Variants of a nanobody against MacpA

The target was MacpA from Pseudomonadota: MNPERRNMYMEEIYTFVVSTLASSCKVQPGDIEPTTNLFADLGIDSVDFLDAVFCIEKHYDIRIPVGQWMSAVNEGNAAMTDYFVMEHFVAQIAARAAASA

The starting binder was this nanobody, numbered sequentially along its chain: QVQLQESGGGLVQAGGSLRLSCTTSGRTSRILLLSWFRQAPGEEREFVGAILPTSDDTYYADSVKGRFTISRDNAKNTFYLQMNSLKTEDTAVYYCAAFDAGRVYSFTGLYGYWGQGTQVTVSS

Co-folded model of the target and the binder:
Amino acid sequence: MNPERRNMYMEEIYTFVVSTLASSCKVQPGDIEPTTNLFADLGIDSVDFLDAVFCIEKHYDIRIPVGQWMSAVNEGNAAMTDYFVMEHFVAQIAARAAASA
Amino acid sequence: QVQLQESGGGLVQAGGSLRLSCTTSGRTSRILLLSWFRQAPGEEREFVGAILPTSDDTYYADSVKGRFTISRDNAKNTFYLQMNSLKTEDTAVYYCAAFDAGRVYSFTGLYGYWGQGTQVTVSS
């Protein structure tokens, strides 16, 4: 197995998500780190975040169920960090994008 | 560090079933995504399916939907690929992989850990 091909998929997704969040939410790419809580740490507008989600959904032809995630958090069935820390958010996208390809 | 070991591969007739296991060890509490991939000779590696440890939600490639099921047993640090209604085109080396928190950001930009693979051969 080619190690470079094995690793490119996740790197491409991470890079695209960083770029999309930076553009849509008007933050610097360097302010986004793997452990960044997208809401608590970046102070981003929820409308801008949803615009970023829409762009990601279109790019990968996937659905990102932010509403369901928020309902689970509000109901005490999940923590905000389960979905909205950058590396967790990327894992959610990666699983869906891989299935859609 | 996370270590992955596949098992359960073998020879099976078309229409048959086989269950693969992937045992994880090491710092497994930081695993964000567990996936199965496969690679046939002369082909590119293909995504098969994944499970998200936070929710146990599962995702599958179109080619295996309805036939393959992923599940987890946390007590055994093991996740499974149940393969039913096998076809000759399912013949491949199957790999498990883990996407690990913090590992994505190391020197090489790595996307987690891979097992060594287990051969599945489906005869007609």
């Amino acid at each position: 197995m080619n190690p470079e091909r094995r690793n490119m998929y996740m790197e491409e997704i991470y890079t695209f998500v960083v770029s999309t969040l930076a553009s849509s939410c008007k933050v610097q790419p360097g302010d986004i780190e793997p452990t960044t809580n997208l809401f608590a740490d970046l102070g981003i507008d929820s409308v801008d975040f949803l615009d970023a989600v829409f762009c990601i959904e279109k790019h990968y032809d996937i659905r990102i169920p932010v509403g369901q995630w928020m309902s689970a958090v509000n109901e005490g069935n999940a923590a905000m960090t389960d979905y909205f820390v950058m590396e967790h958010f990327v894992a959610q996208i990666a699983a869906r994008a891989a299935a859609s390809a | 560090q996370v270590q992955l070991q596949e098992s359960g591969g073998g020879l099976v007739q078309a229409g048959g079933s086989l269950r693969l296991s992937c045992t994880t060890s090491g710092r497994t509490s930081r695993i964000l995504l567990l996936s199965w991939f496969r690679q046939a000779p002369g082909e590119e590696r293909e995504f098969v399916g994944a499970i998200l440890p936070t929710s146990d939600d599962t995702y599958y490639a179109d080619s295996v939907k309805g036939r393959f099921t992923i599940s987890r047993d946390n007590a055994k640090n093991t996740f499974y690929l149940q393969m039913n209604s096998l076809k000759t085109e399912d013949t491949a080396v199957y790999y498990c992989a883990a996407f690990d928190a913090g590992r994505v950001y190391s020197f090489t930009g790595l996307y987690g850990y891979w097992g060594q693979g287990t051969q599945v051969t489906v005869s007609s």

All structures and binding outcomes were computed predictions, and none was tested by experiment.

The predicted effect of L32->F/Y59->W on affinity was strongly detrimental relative to the starting design, which served as the template. Binder L32 in CDR1 had rested against target E87 and H88, while Y59 in CDR2 had packed against target A95 and R96 and hydrogen-bonded to the latter. The larger rings may have crowded this helix, but the variant could not be placed reliably.

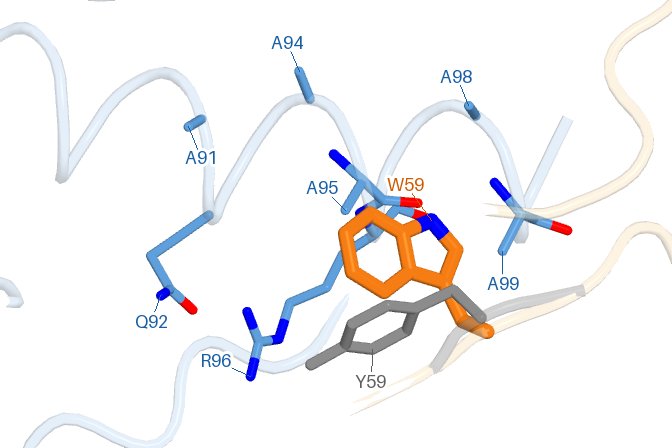
Y59->W is overlaid on the template's pose, with the old side chain gray, the new one orange and target residues, including A95 and R96, blue. Throughout, dashed lines are the polar contacts of just the one model drawn; a bond that most other predictions lack is treated as absent in the text.

The Y105->F variant was predicted to be an equivalent binder and was not kept. Removing the hydroxyl from this CDR3 residue ended its steady contact with P34 in a target loop, suggesting that the contact contributed little.

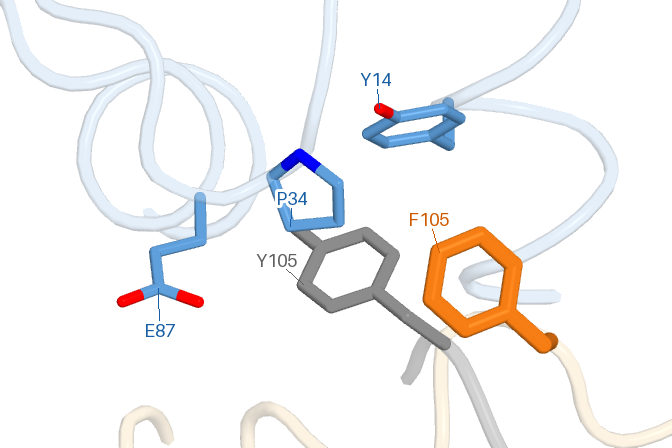
Y105->F is shown with target Y14, P34 and E87.

Judged against the template, the A101->K/L110->F variant's modelled hold on the target was looser. In CDR3, A101 had sat against target E87, and L110 had lacked a stable partner. Lysine can pair with glutamate, but no dependable pose emerged to show such a pair or to implicate either mutation.

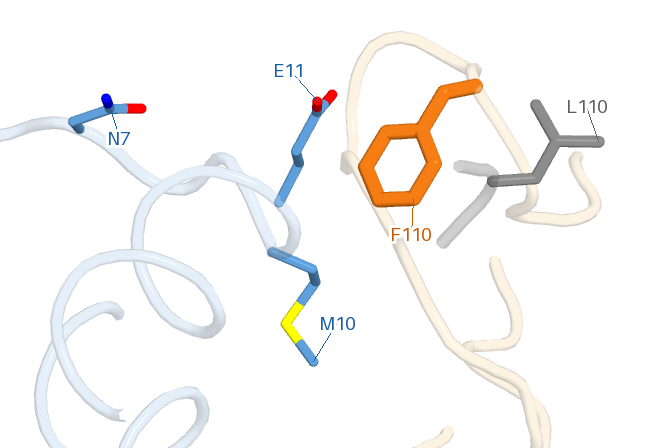
L110->F is shown with target N7, M10 and E11.

The expected effect of L33->F on affinity was detrimental. This CDR1 leucine had only grazed target A91, A94 and A95. There may have been too little room for a rigid ring, although the variant's placement was too uncertain to tell.

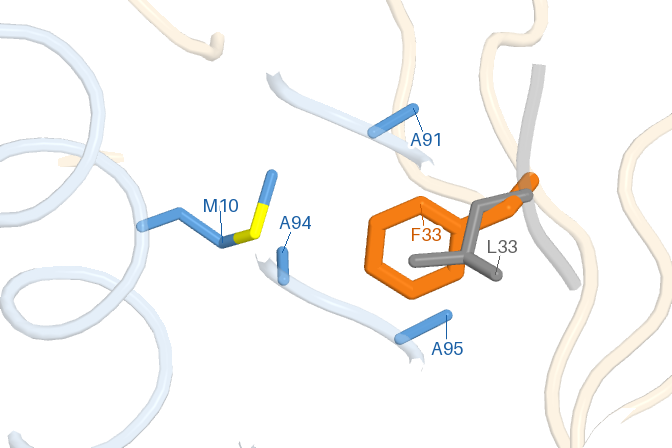
L33->F is shown with target A91, A94 and A95.

The S55->N variant was computed to be an improved binder and became the template. In CDR2, serine had made no lasting contact, whereas asparagine hydrogen-bonded to target Y83, and neighboring binder T54 settled against target D82. The longer amide side chain probably reached a partner that the serine hydroxyl could not.

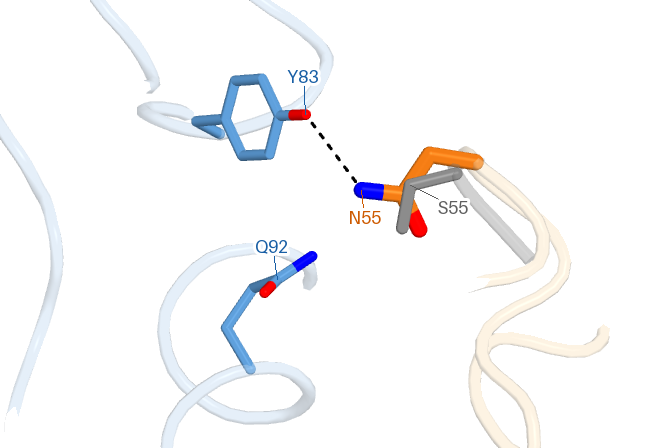
S55->N is shown with target Y83 and Q92.

With T54->S, the predicted hold was looser than the new template's. In CDR2, threonine had packed against target D82, but serine merely brushed target H88. Binder N55 also lost its bond to target Y83, and binder L52 its contact with target A95. The threonine methyl group thus appeared to help seat the surrounding loop.

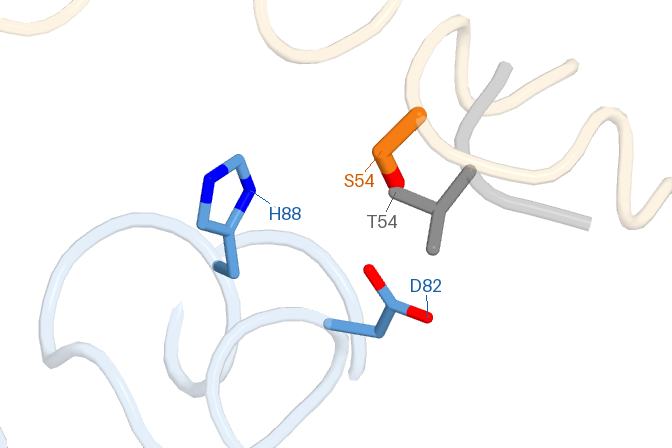
T54->S is shown with target D82 and H88.

The computed effect of G109->L/L110->N on affinity was detrimental. Both CDR3 positions had lightly touched target E11; L109 still did, while N110 had no steady partner. These marginal contacts did not explain the decline.

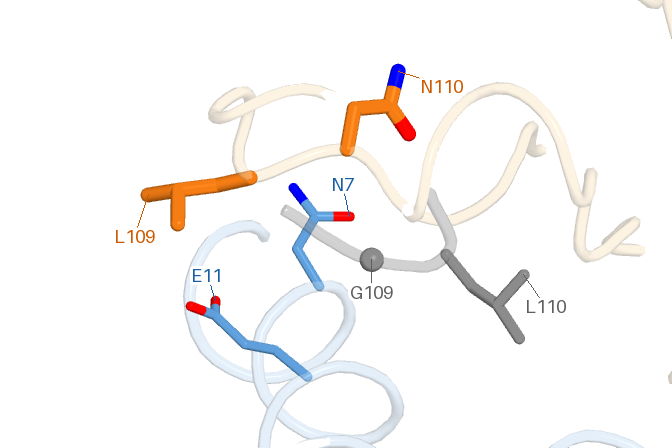
G109->L/L110->N is shown with target N7 and E11, with the template overlaid on the variant's pose.

The T54->V/F107->G variant was predicted to be a greatly improved binder, and both mutations were carried forward. Valine, which has a methyl in place of threonine's hydroxyl, packed against target H88 instead of D82. Binder D57 and Y59 gained hydrogen bonds to target Q92, while binder L32, L52 and Y111 lost packing against target H88, A95 and N7, respectively. CDR3 position 107 had no stable contact before or after. A better-seated CDR2 was a plausible cause, but removing the phenylalanine could also have reshaped CDR3, so neither mutation could be credited alone.

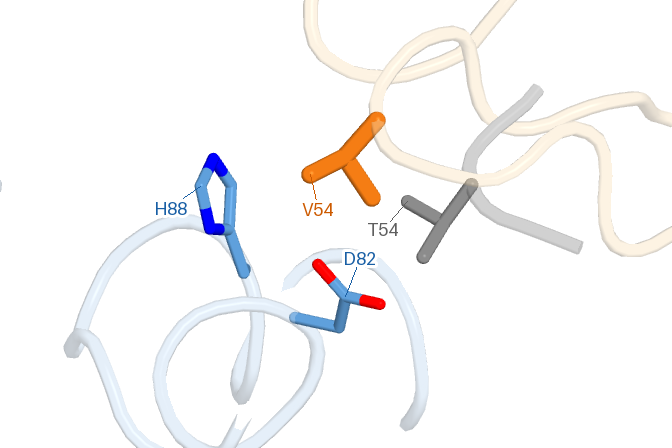
T54->V is shown with target D82 and H88.

Against this template, the L52->Y/V54->A variant's modelled hold was far looser. In CDR2, L52 had lain against target A91 and Q92, and V54 against target H88. Enlarging one side chain while trimming the other may have spoiled the fit to the helix, though no trustworthy pose was available to confirm this.

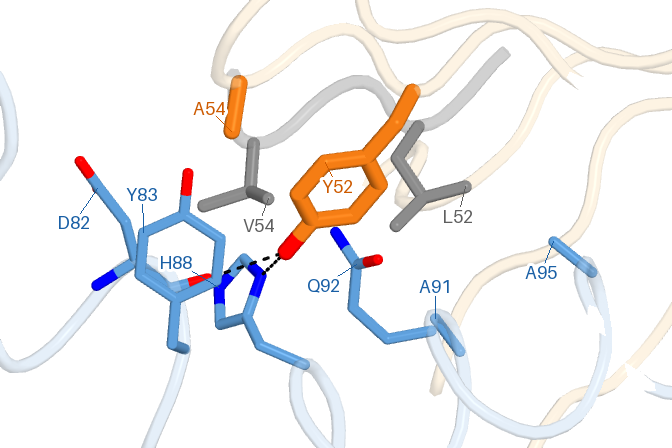
L52->Y/V54->A is shown with target H88, A91 and Q92.

The predicted effect of G112->F on affinity was strongly detrimental. This CDR3 position only skimmed target N7 with either residue, so the contacts left the loss unexplained. The ring added bulk without gaining any substantial packing.

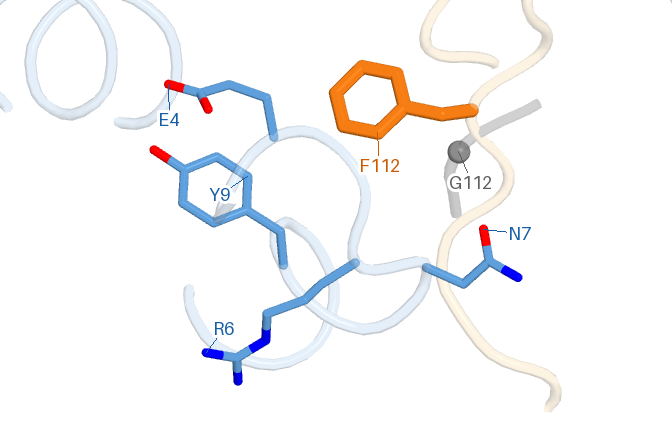
G112->F is shown with target R6 and N7.

The F99->L/G112->H variant was expected to be an impaired binder. In CDR3, position 99 kept its contact with target M10, while H112 packed against target R6 and M10 and formed a backbone hydrogen bond to target N7. Binder Y111 also regained contact with that asparagine. Replacing glycine may have strained the loop, as it might have with phenylalanine, but a cost from losing the F99 ring could not be excluded.

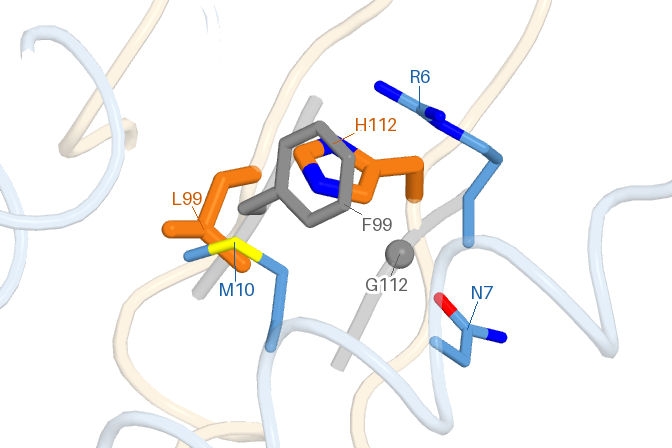
F99->L/G112->H is shown with target R6, N7 and M10.

Compared with the template, L52->T/T108->D gave a looser predicted hold. The shorter T52 in CDR2 gave up leucine's packing and only grazed target Q92 and A95, while D108 in CDR3 lost threonine's contact with target Y14. The bond from binder D57 to target Q92 also disappeared. New packing of binder V54 and A101 against target D82 and E87, respectively, apparently did not compensate.

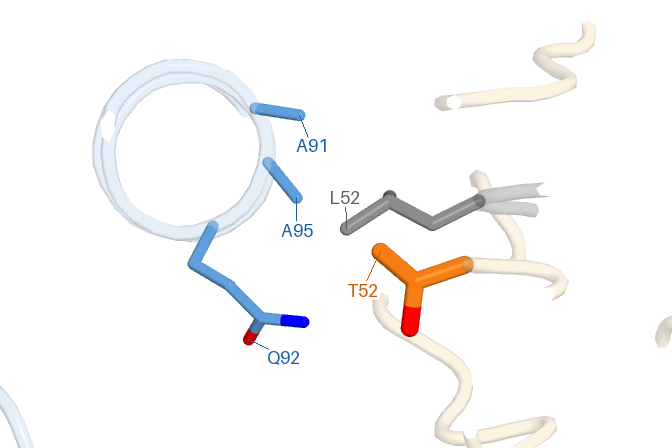
L52->T is shown with target A91, Q92 and A95.

The computed effect of R30->K/Y59->Q on affinity was beneficial, and the variant became the template. In CDR1, K30 lost the salt bridge that arginine had made with target E87. In CDR2, Q59 stayed against target A95 and R96 but lacked tyrosine's hydrogen bond to target Q92. The contacts offered no clear reason for the gain, though a slimmer, flexible side chain may have fitted the helix more easily.

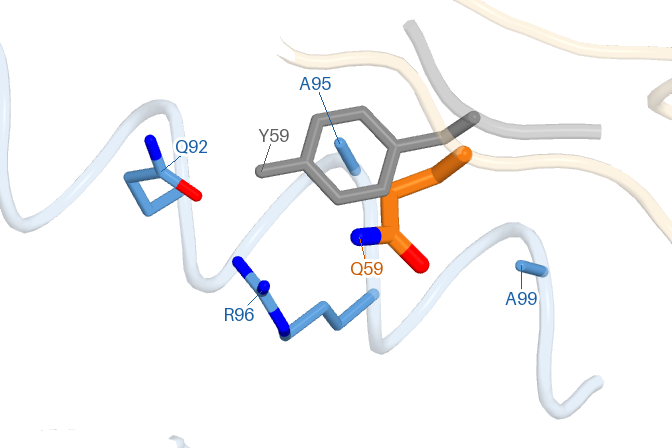
Y59->Q is shown with target Q92, A95 and R96.

The K30->R variant was predicted to be an equivalent binder, so lysine was retained. Arginine restored the salt bridge from CDR1 to target E87 without evident benefit, perhaps because pairing the charges barely repaid the cost of shedding water. This reversion pointed to Y59->Q as the source of the preceding gain.

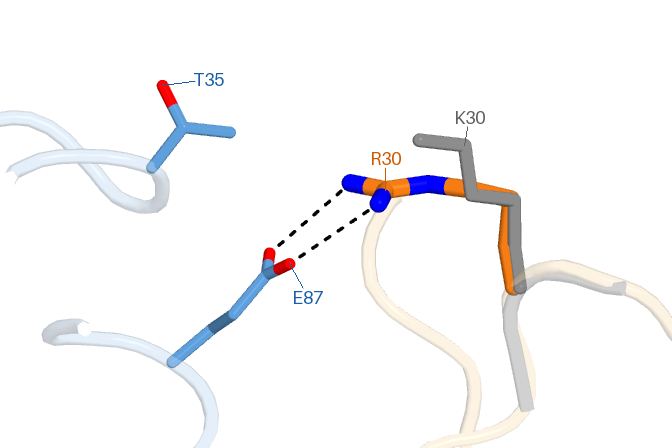
K30->R is shown with target T35 and E87.

The F99->Y/Y105->D variant's modelled hold was neither firmer nor looser, and the template stood. In CDR3, Y99 preserved aromatic packing against target M10. D105 lost tyrosine's contacts with target Y14 and P34, and binder V104 also parted from Y14, again suggesting that this patch mattered little.

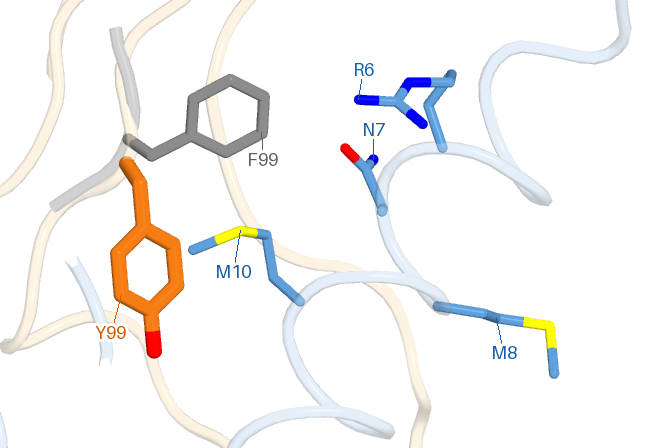
F99->Y is shown with target R6, N7 and M10.

The expected effect of D57->N/S106->F on affinity was detrimental. N57 in CDR2 kept aspartate's hydrogen bond to target Q92, and F106 in CDR3 brushed target E11, where serine had made no steady contact. Either the lost charge or a poorly buried ring could have been responsible.

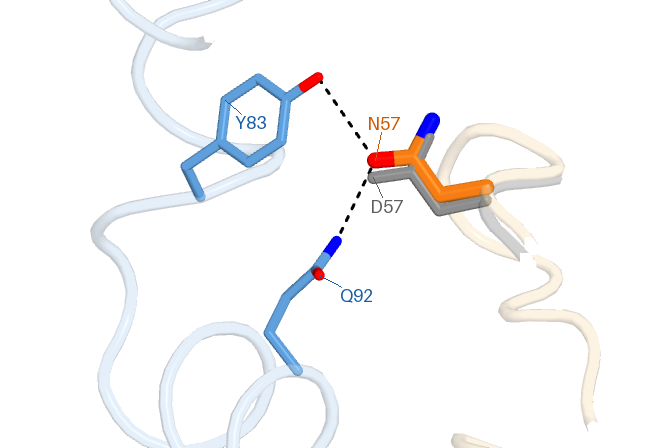
D57->N is shown with target Y83 and Q92.

The Q59->Y/L110->E variant was computed to be an impaired binder. Tyrosine in CDR2 kept the packing against target A95 and R96 and added hydrogen bonds to target Q92 and R96. In CDR3, E110 lost leucine's backbone bond to target N7 and may have been repelled by target E11. The result fitted a preference for glutamine at binder position 59 without isolating it.

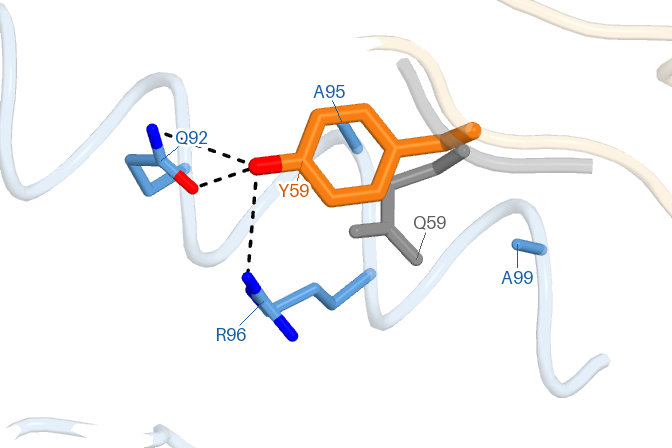
Q59->Y is shown with target Q92, A95 and R96.

With L110->G, the predicted hold matched the template's, and the mutation was not adopted. The backbone hydrogen bond at this CDR3 position moved from target N7 to E11. Binder K30 gained a salt bridge to target E87, along with packing and a hydrogen bond to target H88. Either the leucine side chain was dispensable or these contacts offset its loss.

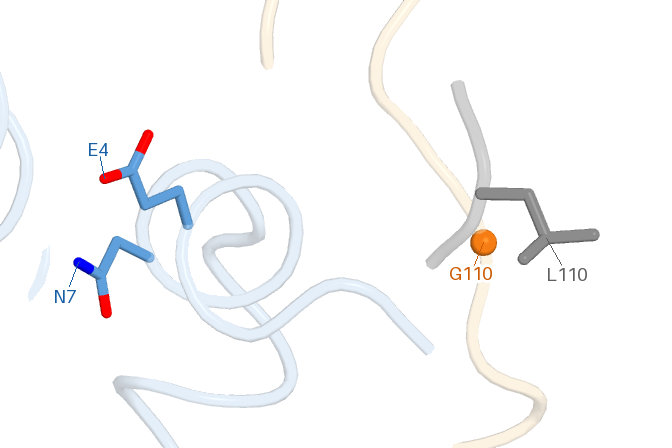
L110->G is shown with target E4 and N7.

The predicted effect of D57->Y/Q59->Y on affinity was strongly detrimental. In CDR2, position 57 switched its hydrogen bond from target Q92 to Y83, while Y59 kept glutamine's packing and bonded to target Q92 and R96. Binder V54 and L110 gained packing against target D82 and M10, respectively. The added contacts did not account for the loss, although two nearby rings may have crowded the interface.

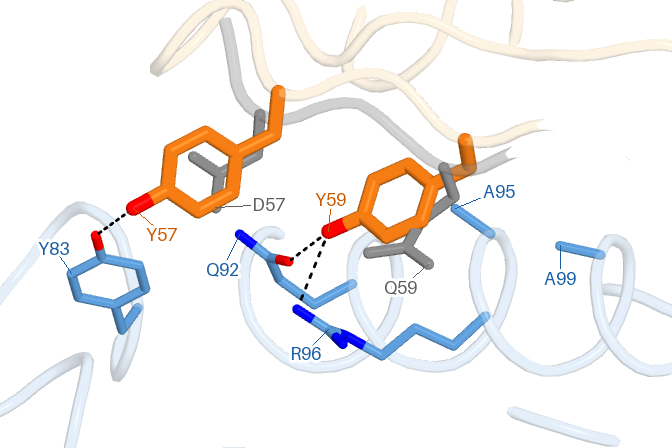
D57->Y/Q59->Y is shown with target Y83, Q92 and R96.

The best design carried R30->K/T54->V/S55->N/Y59->Q/F107->G and was predicted to bind far better than the start, with a confidently modelled interface: QVQLQESGGGLVQAGGSLRLSCTTSGRTSKILLLSWFRQAPGEEREFVGAILPVNDDTQYADSVKGRFTISRDNAKNTFYLQMNSLKTEDTAVYYCAAFDAGRVYSGTGLYGYWGQGTQVTVSS

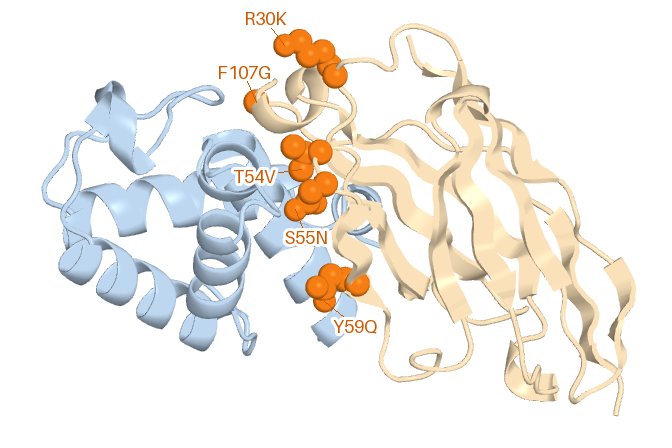
The whole complex is shown with the target pale blue, the binder pale orange and side chains differing from the start as orange spheres.

Overall, the predictions favored a binder with medium-sized CDR2 side chains along the target's helical surface from D82 to R96. These were aliphatic L52 against target A91 and Q92, branched V54 against target H88, and polar N55, D57 and Q59 meeting target D82, Q92 and the A95 and R96 pair, respectively. Binder L32 and framework F47 flanked them at target E87 and at target A98 and A99. Near the target's N terminus, the favored design placed an aromatic residue at binder position 99 against target M10, framework W114 against target R6, and the backbone of binder L110 and G112 against target N7. It also had glycine at binder position 107, whose contribution was not separated from that of V54.

The predictions disfavored phenylalanine at binder positions 33 and 112 and serine at 54. Less directly, paired mutations argued against replacing binder L52 or placing large rings at 57 and 59. Binder positions 30 and 105 tolerated the substitutions tried, and extra hydrogen bonds or salt bridges did not reliably raise predicted affinity.